Many protein surfaces offer a binder one dominant feature to aim at. This one offers three side by side: an acidic helix, a cluster of arginines, and greasy side chains between them. A binder here must place positive charge near the acids, negative charge near the arginines and something oily in the middle, without letting any of them land on the wrong neighbor.

The target is a DUF4911 domain-containing protein from Candidatus Binataceae, and the sequence shown may be only one domain of it. The binder is an antibody Fv, a heavy and a light variable domain. Every structure and every binding outcome below comes from computation, not from an experiment.

Target: MDMKSNDRHDDPAASASAGPAIKSVLFWIEPRKMTLFKAIIESYDNLATLRTEDPIHHRLRLYYGIESEADVMDLLDRIAAEFLLRRLE

Starting binder: VH: QVQLVQSGSEVKKPGASVKVSCKASGYNITRKGISWVRQAPGQGLEWMGWINFSDGETKYGNNLQGRVTVTTDTSTATAYMEVRSLTSDDTAVYYCARANSRFSPSHIDVWGQGTLVTVSS VL: DVVMTQSPLSLPVTLGQPASISCRSSQSLLRSIGSTSLNWFQQRPGQSPRRLIYKVSNRDSGVPDRFSGSGSGTTFTLKISRVEAEDVGIYYCMQGVNGTVTFGQGTKVEIK

Modelled complex:
């Protein structure tokens, strides 16, 4: 068994490679719903970061760690019809 | 380590109620839920309901005719499931399982050991 | 209510041979923005269920790579590339669209 004798990890930066994967989803939103949508997303602690990708064409990108993916997708699924969300890639 | 430990087996008469507990440990229960699933002898899995620890939101399966109530006590990290007006058709193993999402019962990933409830006349 | 229908319900297999289990939903599980929540569980004799596959094709931690999931819309498949003795048990698909959960009837895998 090649288990290390100690978990000291003298080089934590090297062993920590990339952190949890960060994912994103790009979508269009009904323009009149944008302010409420942003408020909803921002109301949830440690859920996701919302960026406006293209304000003229109402394209938003939501960034989230892989550990939050279930929550993000469940929330988007819950509200997609009301906010007329359409995934764009 | 995530662990769900259920109360012990029970024997009940028809018409009685049963309340099964499920104590969660090894994770932050806030923003997570517990689903309850039962399995009659030799039968498949039947989802009964779900509760979210953070806000107490519940959802129930359609087949239990309002006889099921799920609750939580966040201070003890414990979920409860009660079935009222028992019949012999309610004889089953009752499982709790973690729903690993703030918004949905569907991300079932970790299961308790099960609680056998026997309803006999 | 979304009905999940598995086939076959009984699947005797020879050790080392592949096995395939089908799951069909009564409604499309395709989503316009969220992810498809189609999961597979294994229940070995006398044990609680264990998650194998989530979101159609993602293996859970510690699940051997001989298990794979696929499908979309209404039709989903669990494959075991080479059945081992420890794979005996009952396999369930599960959907969770719109805050409800339903399971397939189960497929009993046995060594013949």
């Amino acid at each position: 068994m090649d288990m290390k004798s100690n978990d000291r990890h003298d080089d934590p930066a090297a062993s920590a490679s990339a952190g949890p994967a960060i994912k994103s989803v790009l979508f269009w939103i009904e323009p009149r719903k944008m302010t409420l949508f942003k408020a909803i997303i921002e109301s949830y602690d440690n859920l996701a970061t919302l960026r406006t990708e293209d304000p003229i064409h109402h394209r938003l990108r939501l960034y989230y760690g892989i550990e939050s993916e279930a929550d993000v997708m469940d929330l988007l699924d819950r509200i997609a019809a009301e906010f007329l969300l359409r995934r764009l890639e | 380590q995530v662990q769900l430990v259920q109360s012990g087996s029970e024997v009940k008469k028809p018409g009685a109620s049963v309340k099964v507990s499920c104590k969660a440990s090894g994770y932050n229960i806030t923003r997570k839920g517990i689903s309850w699933v039962r399995q009659a002898p030799g039968q498949g899995l039947e989802w009964m309901g779900w509760i979210n620890f953070s806000d107490g939101e519940t959802k129930y399966g359609n087949n239990l005719q309002g006889r099921v109530t799920v609750t939580t006590d966040t201070s003890t990290a414990t979920a409860y499931m009660e079935v009222r007006s028992l019949t012999s058709d309610d004889t089953a193993v009752y499982y709790c399982a973690r729903a690993n999402s703030r918004f949905s019962p569907s991300h079932i990933d970790v299961w308790g050991q099960g609680t056998l409830v026997t309803v006999s006349s | 209510d979304v009905v999940m229908t598995q086939s076959p319900l009984s699947l005797p297999v020879t050790l080392g041979q592949p096995a395939s289990i089908s799951c069909r939903s009564s409604q499309s599980l395709l989503r316009s923005i969220g992810s498809t929540s189609l999961n597979w569980f294994q229940q070995r004799p006398g044990q609680s269920p264990r998650r194998l596959i989530y979101k159609v094709s993602n293996r859970d931690s510690g699940v051997p790579d001989r298990f794979s999931g696929s499908g979309s819309g209404t039709t989903f498949t669990l494959k075991i590339s080479r059945v081992e003795a420890e794979d005996v048990g009952i396999y369930y698909c599960m959907q969770g669209v719109n805050g409800t959960v339903t399971f397939g009837q189960g497929t009993k895998v046995e060594i013949k």

Binder residues carry the prefix H: or L:, and residues without a prefix belong to the target. Numbering simply runs along each chain.

The acids are D71, D74 and D77 on the helix, with D45 on a nearby loop. The arginines are R78, R86 and R87. Among them sit Y44, L47, L75, L76 and L85, with V25 and F27 on neighboring strands.

In the starting model, the third heavy-chain loop (CDR-H3) does much of the work. H:F103 packs against Y44, L75 and the helix, H:R102 forms a salt bridge with D71, and H:H107 hydrogen-bonds to D74. H:R31 pairs with D45, and H:E57 with R78. On the light chain, L:R31 pairs with D77 while L:I33 rests on L76.

## L:G34→S

I need a binder at least as good as the baseline. Does the L:G34→S variant clear that bar?

Prediction: yes, it matches it, and the baseline stays as it was.

Position 34 is in the first light-chain loop (CDR-L1), where the glycine makes no steady contact with the target. The serine packs on M73 and hydrogen-bonds to D77 through both its side chain and its backbone. A small polar group suits an aspartate, yet the added contacts bring no predicted gain, and the model doesn't show why.

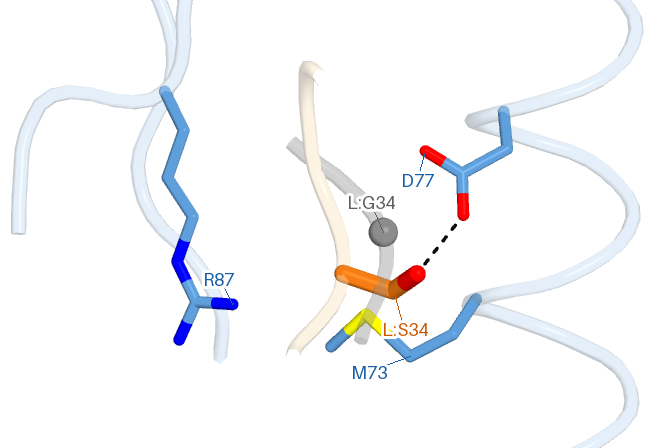
L:G34→S beside M73, D77 and R87, with the old side chain in gray, the new one in orange and the target's residues in blue. Dashes in these pictures mark polar contacts in a single prediction; some don't hold up in repeat predictions, and the text doesn't count them.

## H:N52→S with H:H107→R

Is the variant carrying H:N52→S and H:H107→R predicted to be the better binder here?

Prediction: yes, predicted better. It becomes the new baseline.

H:N52, in CDR-H2, touches nothing steadily before or after its mutation. At the far end of CDR-H3, H:H107 packs on A70 and hydrogen-bonds to D74. The arginine keeps the packing and forms a salt bridge with D74. The pose also shifts, and H:R102 gives up its salt bridge with D71. A full positive charge facing an aspartate is the likeliest source of the gain, but the two mutations arrive together and neither can be credited alone.

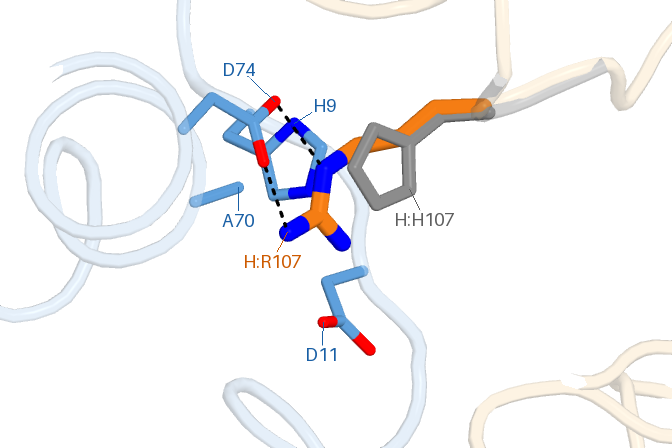
H:H107→R near H9, D11, A70 and D74, with the old binder laid onto the new pose.

## L:G34→S on the new baseline

With an arginine now at H:107, would L:G34→S tighten or loosen the grip on the target?

Prediction: neither, likely. The variant is comparable, and the baseline is unchanged.

The glycine is again a bystander, and the serine again packs on M73 and hydrogen-bonds to D77. Nearby, L:I33 exchanges its packing on M73 for packing on R87. That swap may help explain why new contacts bring no net gain, though this is only a guess.

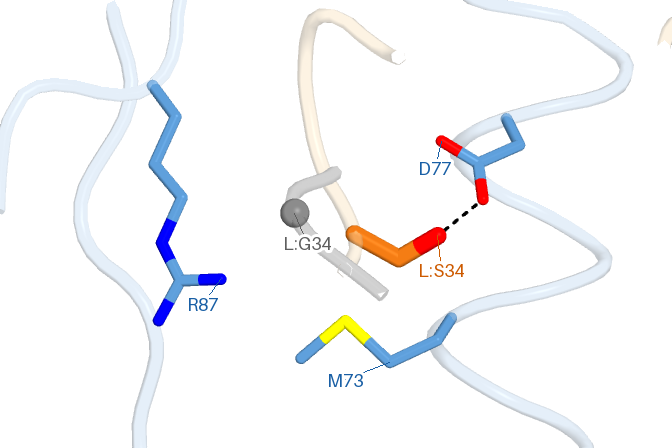
L:G34→S on the updated binder, with M73, D77 and R87 drawn.

## L:S32→E with L:Y54→F

I need a binder at least as good as the baseline. Does the variant with L:S32→E and L:Y54→F clear that bar?

Prediction: yes, and it surpasses it. Both mutations are carried forward.

L:S32, in CDR-L1, makes only glancing contact with D77 and A80. As glutamate, it packs on R86 and its side chain hydrogen-bonds to the backbone of R87. L:Y54 is a framework residue with no steady target contact in either form. An acidic side chain is a natural partner for an arginine-rich edge, which may be what helps. Still, the mutations come as a pair, and L:R31 loses a salt bridge with D74 as the pose shifts.

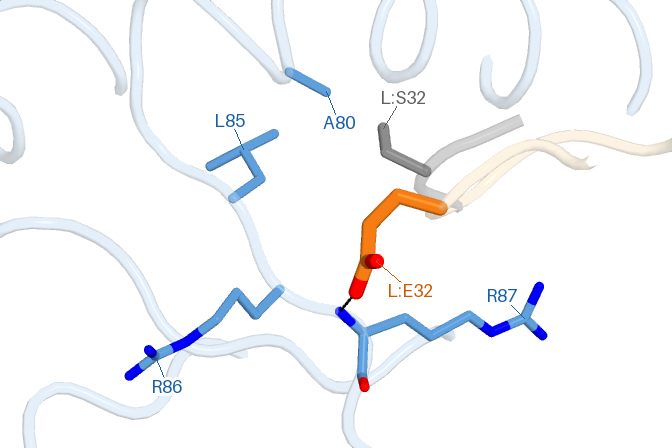
L:S32→E beside A80, L85, R86 and R87.

## H:S101→P with H:R102→N

Is the variant with H:S101→P and H:R102→N predicted to be the better binder here?

Prediction: no, predicted far worse. The baseline holds.

Both positions are in CDR-H3. In the baseline, H:S101 hydrogen-bonds to D74, while H:R102 packs on Y44 and D71 and hydrogen-bonds to D71 through its backbone. The variant gives no placement firm enough to read contacts from, so what replaces these is unknown. Proline can't offer the serine's hydroxyl and asparagine lacks the arginine's charge, so either change could plausibly hurt.

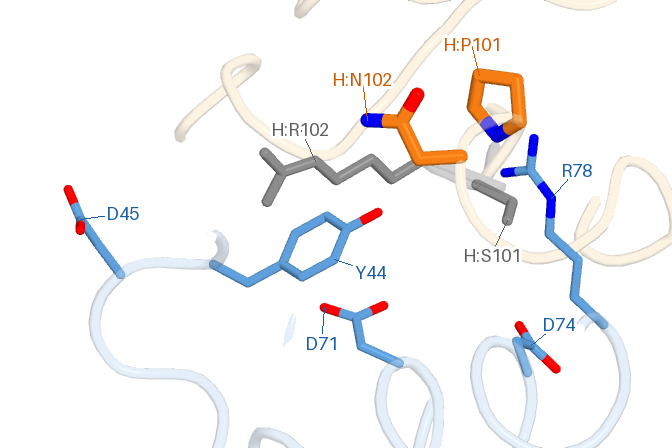
H:S101→P and H:R102→N near Y44, D45, D71, D74 and R78.

## L:R31→E with L:E32→K

This variant reverses two neighboring charges in CDR-L1. Would L:R31→E with L:E32→K tighten or loosen the grip on the target?

Prediction: loosen it. The variant is worse, and the baseline stays.

L:R31 forms a salt bridge with D77, and the glutamate that replaces it sits close to that same aspartate, like charge against like. L:E32 gives up its packing on R86 and its hydrogen bond to the backbone of R87, and the lysine packs on A80 instead. The simplest inference is that the order of charges matters: positive toward the helix acids, negative toward the arginines. The pair doesn't reveal which reversal costs more.

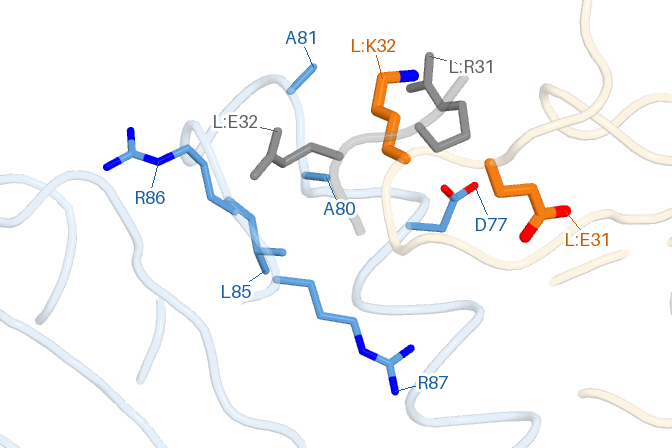
L:R31→E and L:E32→K, with D77, A80, A81, L85, R86 and R87 drawn.

## H:R102→Y with L:R31→K

I need a binder at least as good as the baseline. Does the variant with H:R102→Y and L:R31→K clear that bar?

Prediction: no, it falls far short, and the baseline remains.

The model places this binder differently. H:R102 had been packing on Y44 and D71, but the tyrosine ends up against R87. L:K31 keeps a positive charge and finds a salt bridge with D74 in place of the one with D77. Losing the arginine's charge beside the acidic helix may unsettle the original pose, but with two mutations that remains a suspicion.

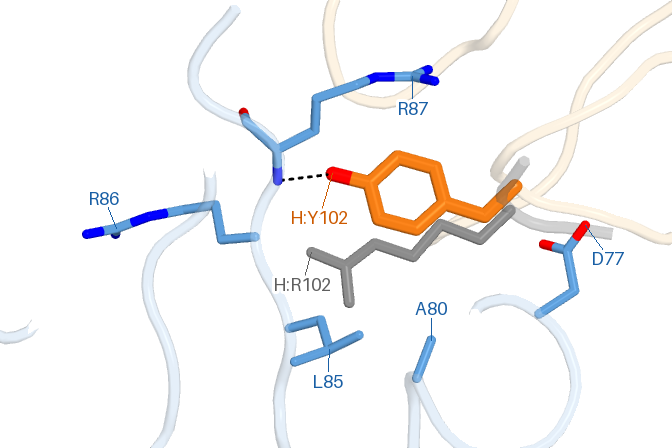
H:R102→Y near D77, A80, L85, R86 and R87, with the old binder laid onto the new pose.

## H:F103→Y

Is the H:F103→Y variant predicted to be the better binder here?

Prediction: no, predicted far worse. The phenylalanine stays in the baseline.

H:F103 is the oily center of CDR-H3, packing on Y44, L47, D71, D74 and L75, with a backbone hydrogen bond to R78. The tyrosine keeps all of that except the packing on D74. Around it, the pose shifts, and H:R102 loses its backbone hydrogen bond to D71. The added hydroxyl is probably unwelcome in this snug, largely greasy spot, but the contacts alone don't account for so large a drop.

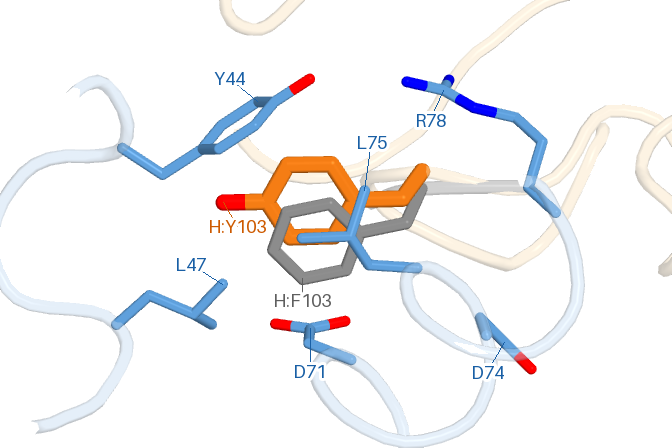
H:F103→Y among Y44, L47, D71, D74, L75 and R78, with the old binder laid onto the new pose.

## H:F103→D with H:R107→L

Would H:F103→D with H:R107→L tighten or loosen the grip on the target?

Prediction: loosen it, by a wide margin. The baseline is kept.

The baseline has H:F103 in its greasy niche and H:R107 in a salt bridge with D74. The model finds no dependable placement for the variant, so its contacts can't be compared. The chemistry looks unfavorable at both ends: an aspartate would bring negative charge toward D71 and D74, and a leucine can't pair with D74. How the loss divides between them is unknown.

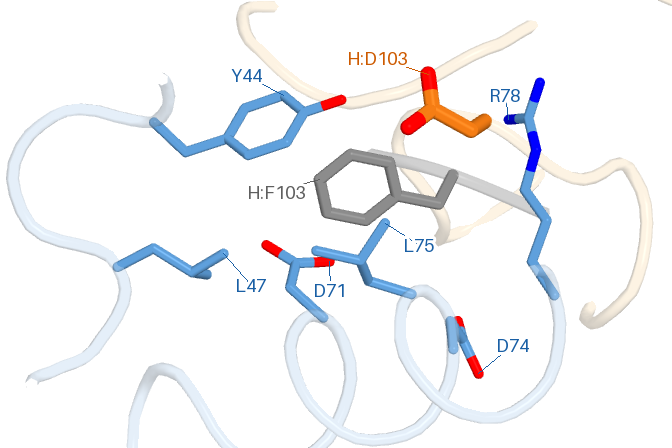
H:F103→D near Y44, L47, D71, D74, L75 and R78, with the variant laid onto the earlier design's pose.

## H:R102→D

I need a binder at least as good as the baseline. Does the H:R102→D variant clear that bar?

Prediction: no, it falls far short. The arginine stays.

This time H:102 changes alone, so the loss belongs to this position. The arginine's packing on Y44 and D71 disappears, and the binder settles in a different pose with the aspartate against R87. Negative charge next to D71 should be repelled, which fits the move toward an arginine.

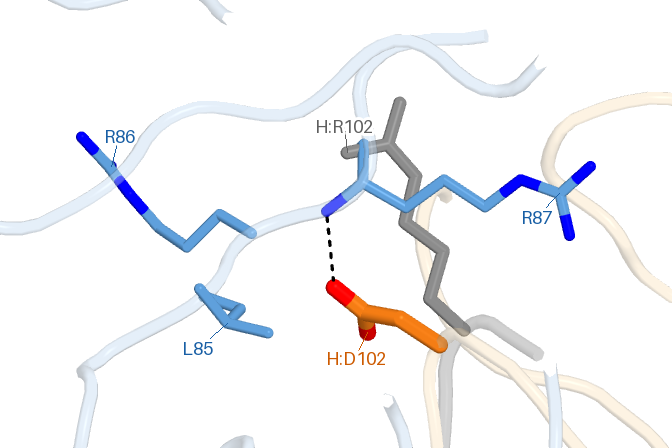
H:R102→D beside L85, R86 and R87, with the old binder laid onto the new pose.

## L:I33→F

Is the L:I33→F variant predicted to be the better binder here?

Prediction: yes, predicted far better. It becomes the baseline.

L:I33, in CDR-L1, packs on L76 and L85. The phenylalanine keeps both and also reaches V25, F27, D77 and R87, while its backbone hydrogen-bonds to D77 and R87. Elsewhere, H:R31 gains a hydrogen bond to the backbone of N46, and L:R31 regains a salt bridge with D74. A larger, flat, oily side chain probably fills this greasy patch better than isoleucine does.

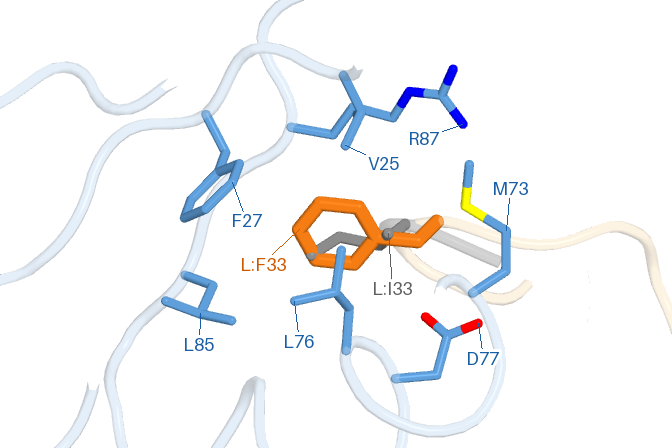
L:I33→F among V25, F27, M73, L76, D77, L85 and R87.

## H:F103→T with H:S104→K

Would H:F103→T with H:S104→K tighten or loosen the grip on the target?

Prediction: loosen it, and severely. The baseline stands.

The threonine only grazes D71 and D74, so nearly all the packing of H:F103 is gone. Next to it, H:K104 does gain a salt bridge with D74. As the pose shifts, the salt bridge between H:E57 and R78 is lost. One new charge pair apparently can't make up for the missing aromatic ring, although the lysine's own effect isn't isolated.

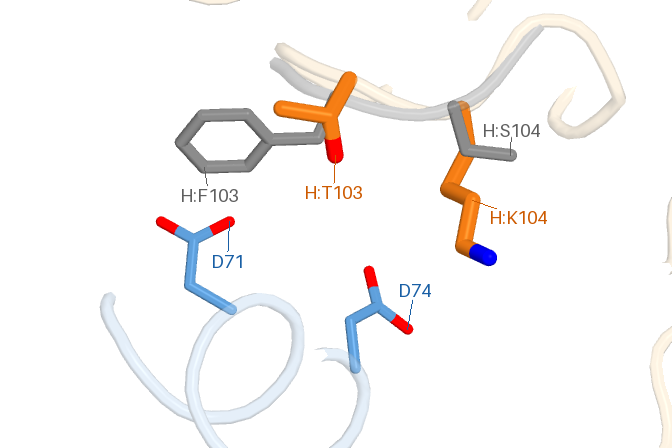
H:F103→T and H:S104→K beside D71 and D74, with the old binder laid onto the new pose.

## H:R31→N with L:F33→N

I need a binder at least as good as the baseline. Does the variant with H:R31→N and L:F33→N clear that bar?

Prediction: no, it falls far short, and the baseline is unchanged.

H:R31, in CDR-H1, forms a salt bridge with D45 and hydrogen-bonds to the backbone of D45 and N46. The asparagine makes no steady contact. L:N33 abandons the greasy patch for M73, keeping only a backbone hydrogen bond to R87. One mutation removes a charge and the other removes an oily ring, so both are plausible culprits, and nothing here separates them.

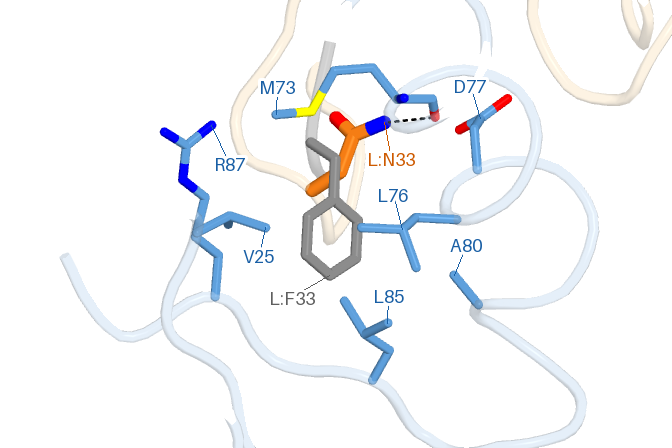
L:F33→N near V25, M73, L76, D77, A80, L85 and R87.

## H:F103→N

Is the H:F103→N variant predicted to be the better binder here?

Prediction: no, predicted far worse. The baseline keeps its phenylalanine.

The asparagine merely brushes R78, and the packing on Y44, L47, D71, D74 and L75 is gone. H:E57 also loses its salt bridge with R78. L:S35 picks up contacts with M73 and D77, but they don't rescue the prediction. A small polar side chain most likely can't fill the space an aromatic ring occupied.

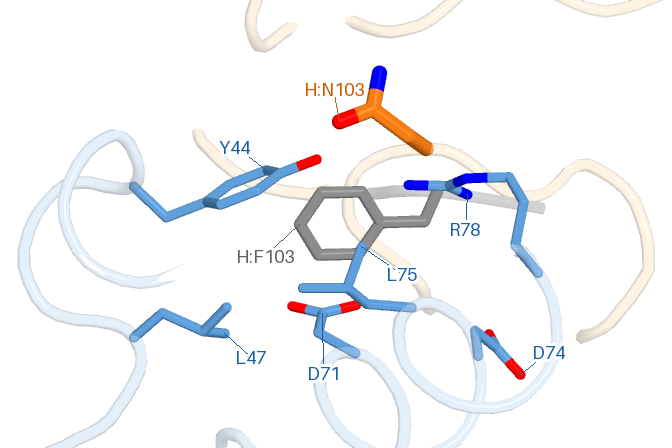
H:F103→N near Y44, L47, D71, D74, L75 and R78.

## L:R31→Y with L:E32→Q

Would L:R31→Y with L:E32→Q tighten or loosen the grip on the target?

Prediction: loosen it. The variant is worse, and the baseline remains.

L:Y31 still packs on D77 but loses the arginine's salt bridges with D74 and D77. L:Q32 hydrogen-bonds to the backbone of L85 and R87, yet no longer packs on R86 and R87. Both mutations erase a charge that faces its opposite, which is the likely reason, though their shares can't be told apart.

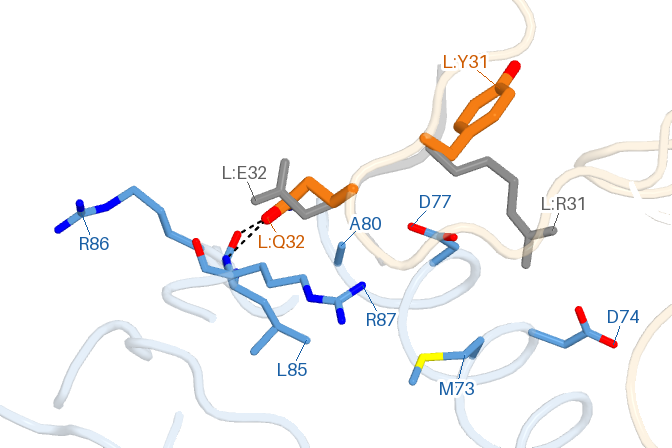
L:R31→Y and L:E32→Q, with M73, D74, D77, A80, L85, R86 and R87 drawn.

## The best design

The best design is the baseline set by L:I33→F. It also carries H:N52→S, H:H107→R, L:S32→E and L:Y54→F, and it is predicted to be far better than the starting binder.

Final binder: VH: QVQLVQSGSEVKKPGASVKVSCKASGYNITRKGISWVRQAPGQGLEWMGWISFSDGETKYGNNLQGRVTVTTDTSTATAYMEVRSLTSDDTAVYYCARANSRFSPSRIDVWGQGTLVTVSS VL: DVVMTQSPLSLPVTLGQPASISCRSSQSLLREFGSTSLNWFQQRPGQSPRRLIFKVSNRDSGVPDRFSGSGSGTTFTLKISRVEAEDVGIYYCMQGVNGTVTFGQGTKVEIK

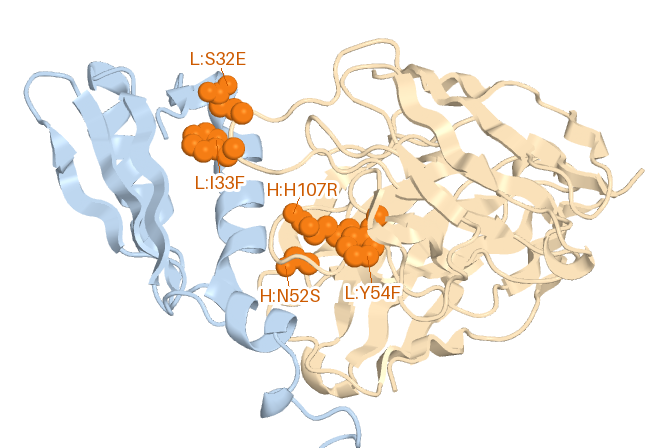
The whole final complex, with the target in pale blue, the binder in pale orange and the side chains that differ from the start as orange spheres.

## What this target wants from a binder

The predictions favor two oily anchors. At H:103 they want phenylalanine: tyrosine and asparagine each do far worse alone, and aspartate and threonine do so in pairs. At L:33 a broad aromatic ring is favored over isoleucine, and asparagine appears in a much weaker pair.

Around those anchors, charge should mirror the target. Arginine at H:102 suits the acidic side, and swapping it alone for aspartate is predicted to be very costly. Positive charge also looks right at H:31 facing D45, at H:107 facing D74 and at L:31 facing D74 and D77. Glutamate at L:32 suits the arginine edge. The evidence for these four is softer, because their mutations always came with a partner. H:E57 pairs with R78 in the best design but was never varied.

L:34 seems tolerant, since serine adds contacts there without a predicted benefit. What the predictions advise against is polar or undersized side chains at the two anchors, and negative charge set against the helix's aspartates. They also caution that a new hydrogen bond or salt bridge is no guarantee of a better binder.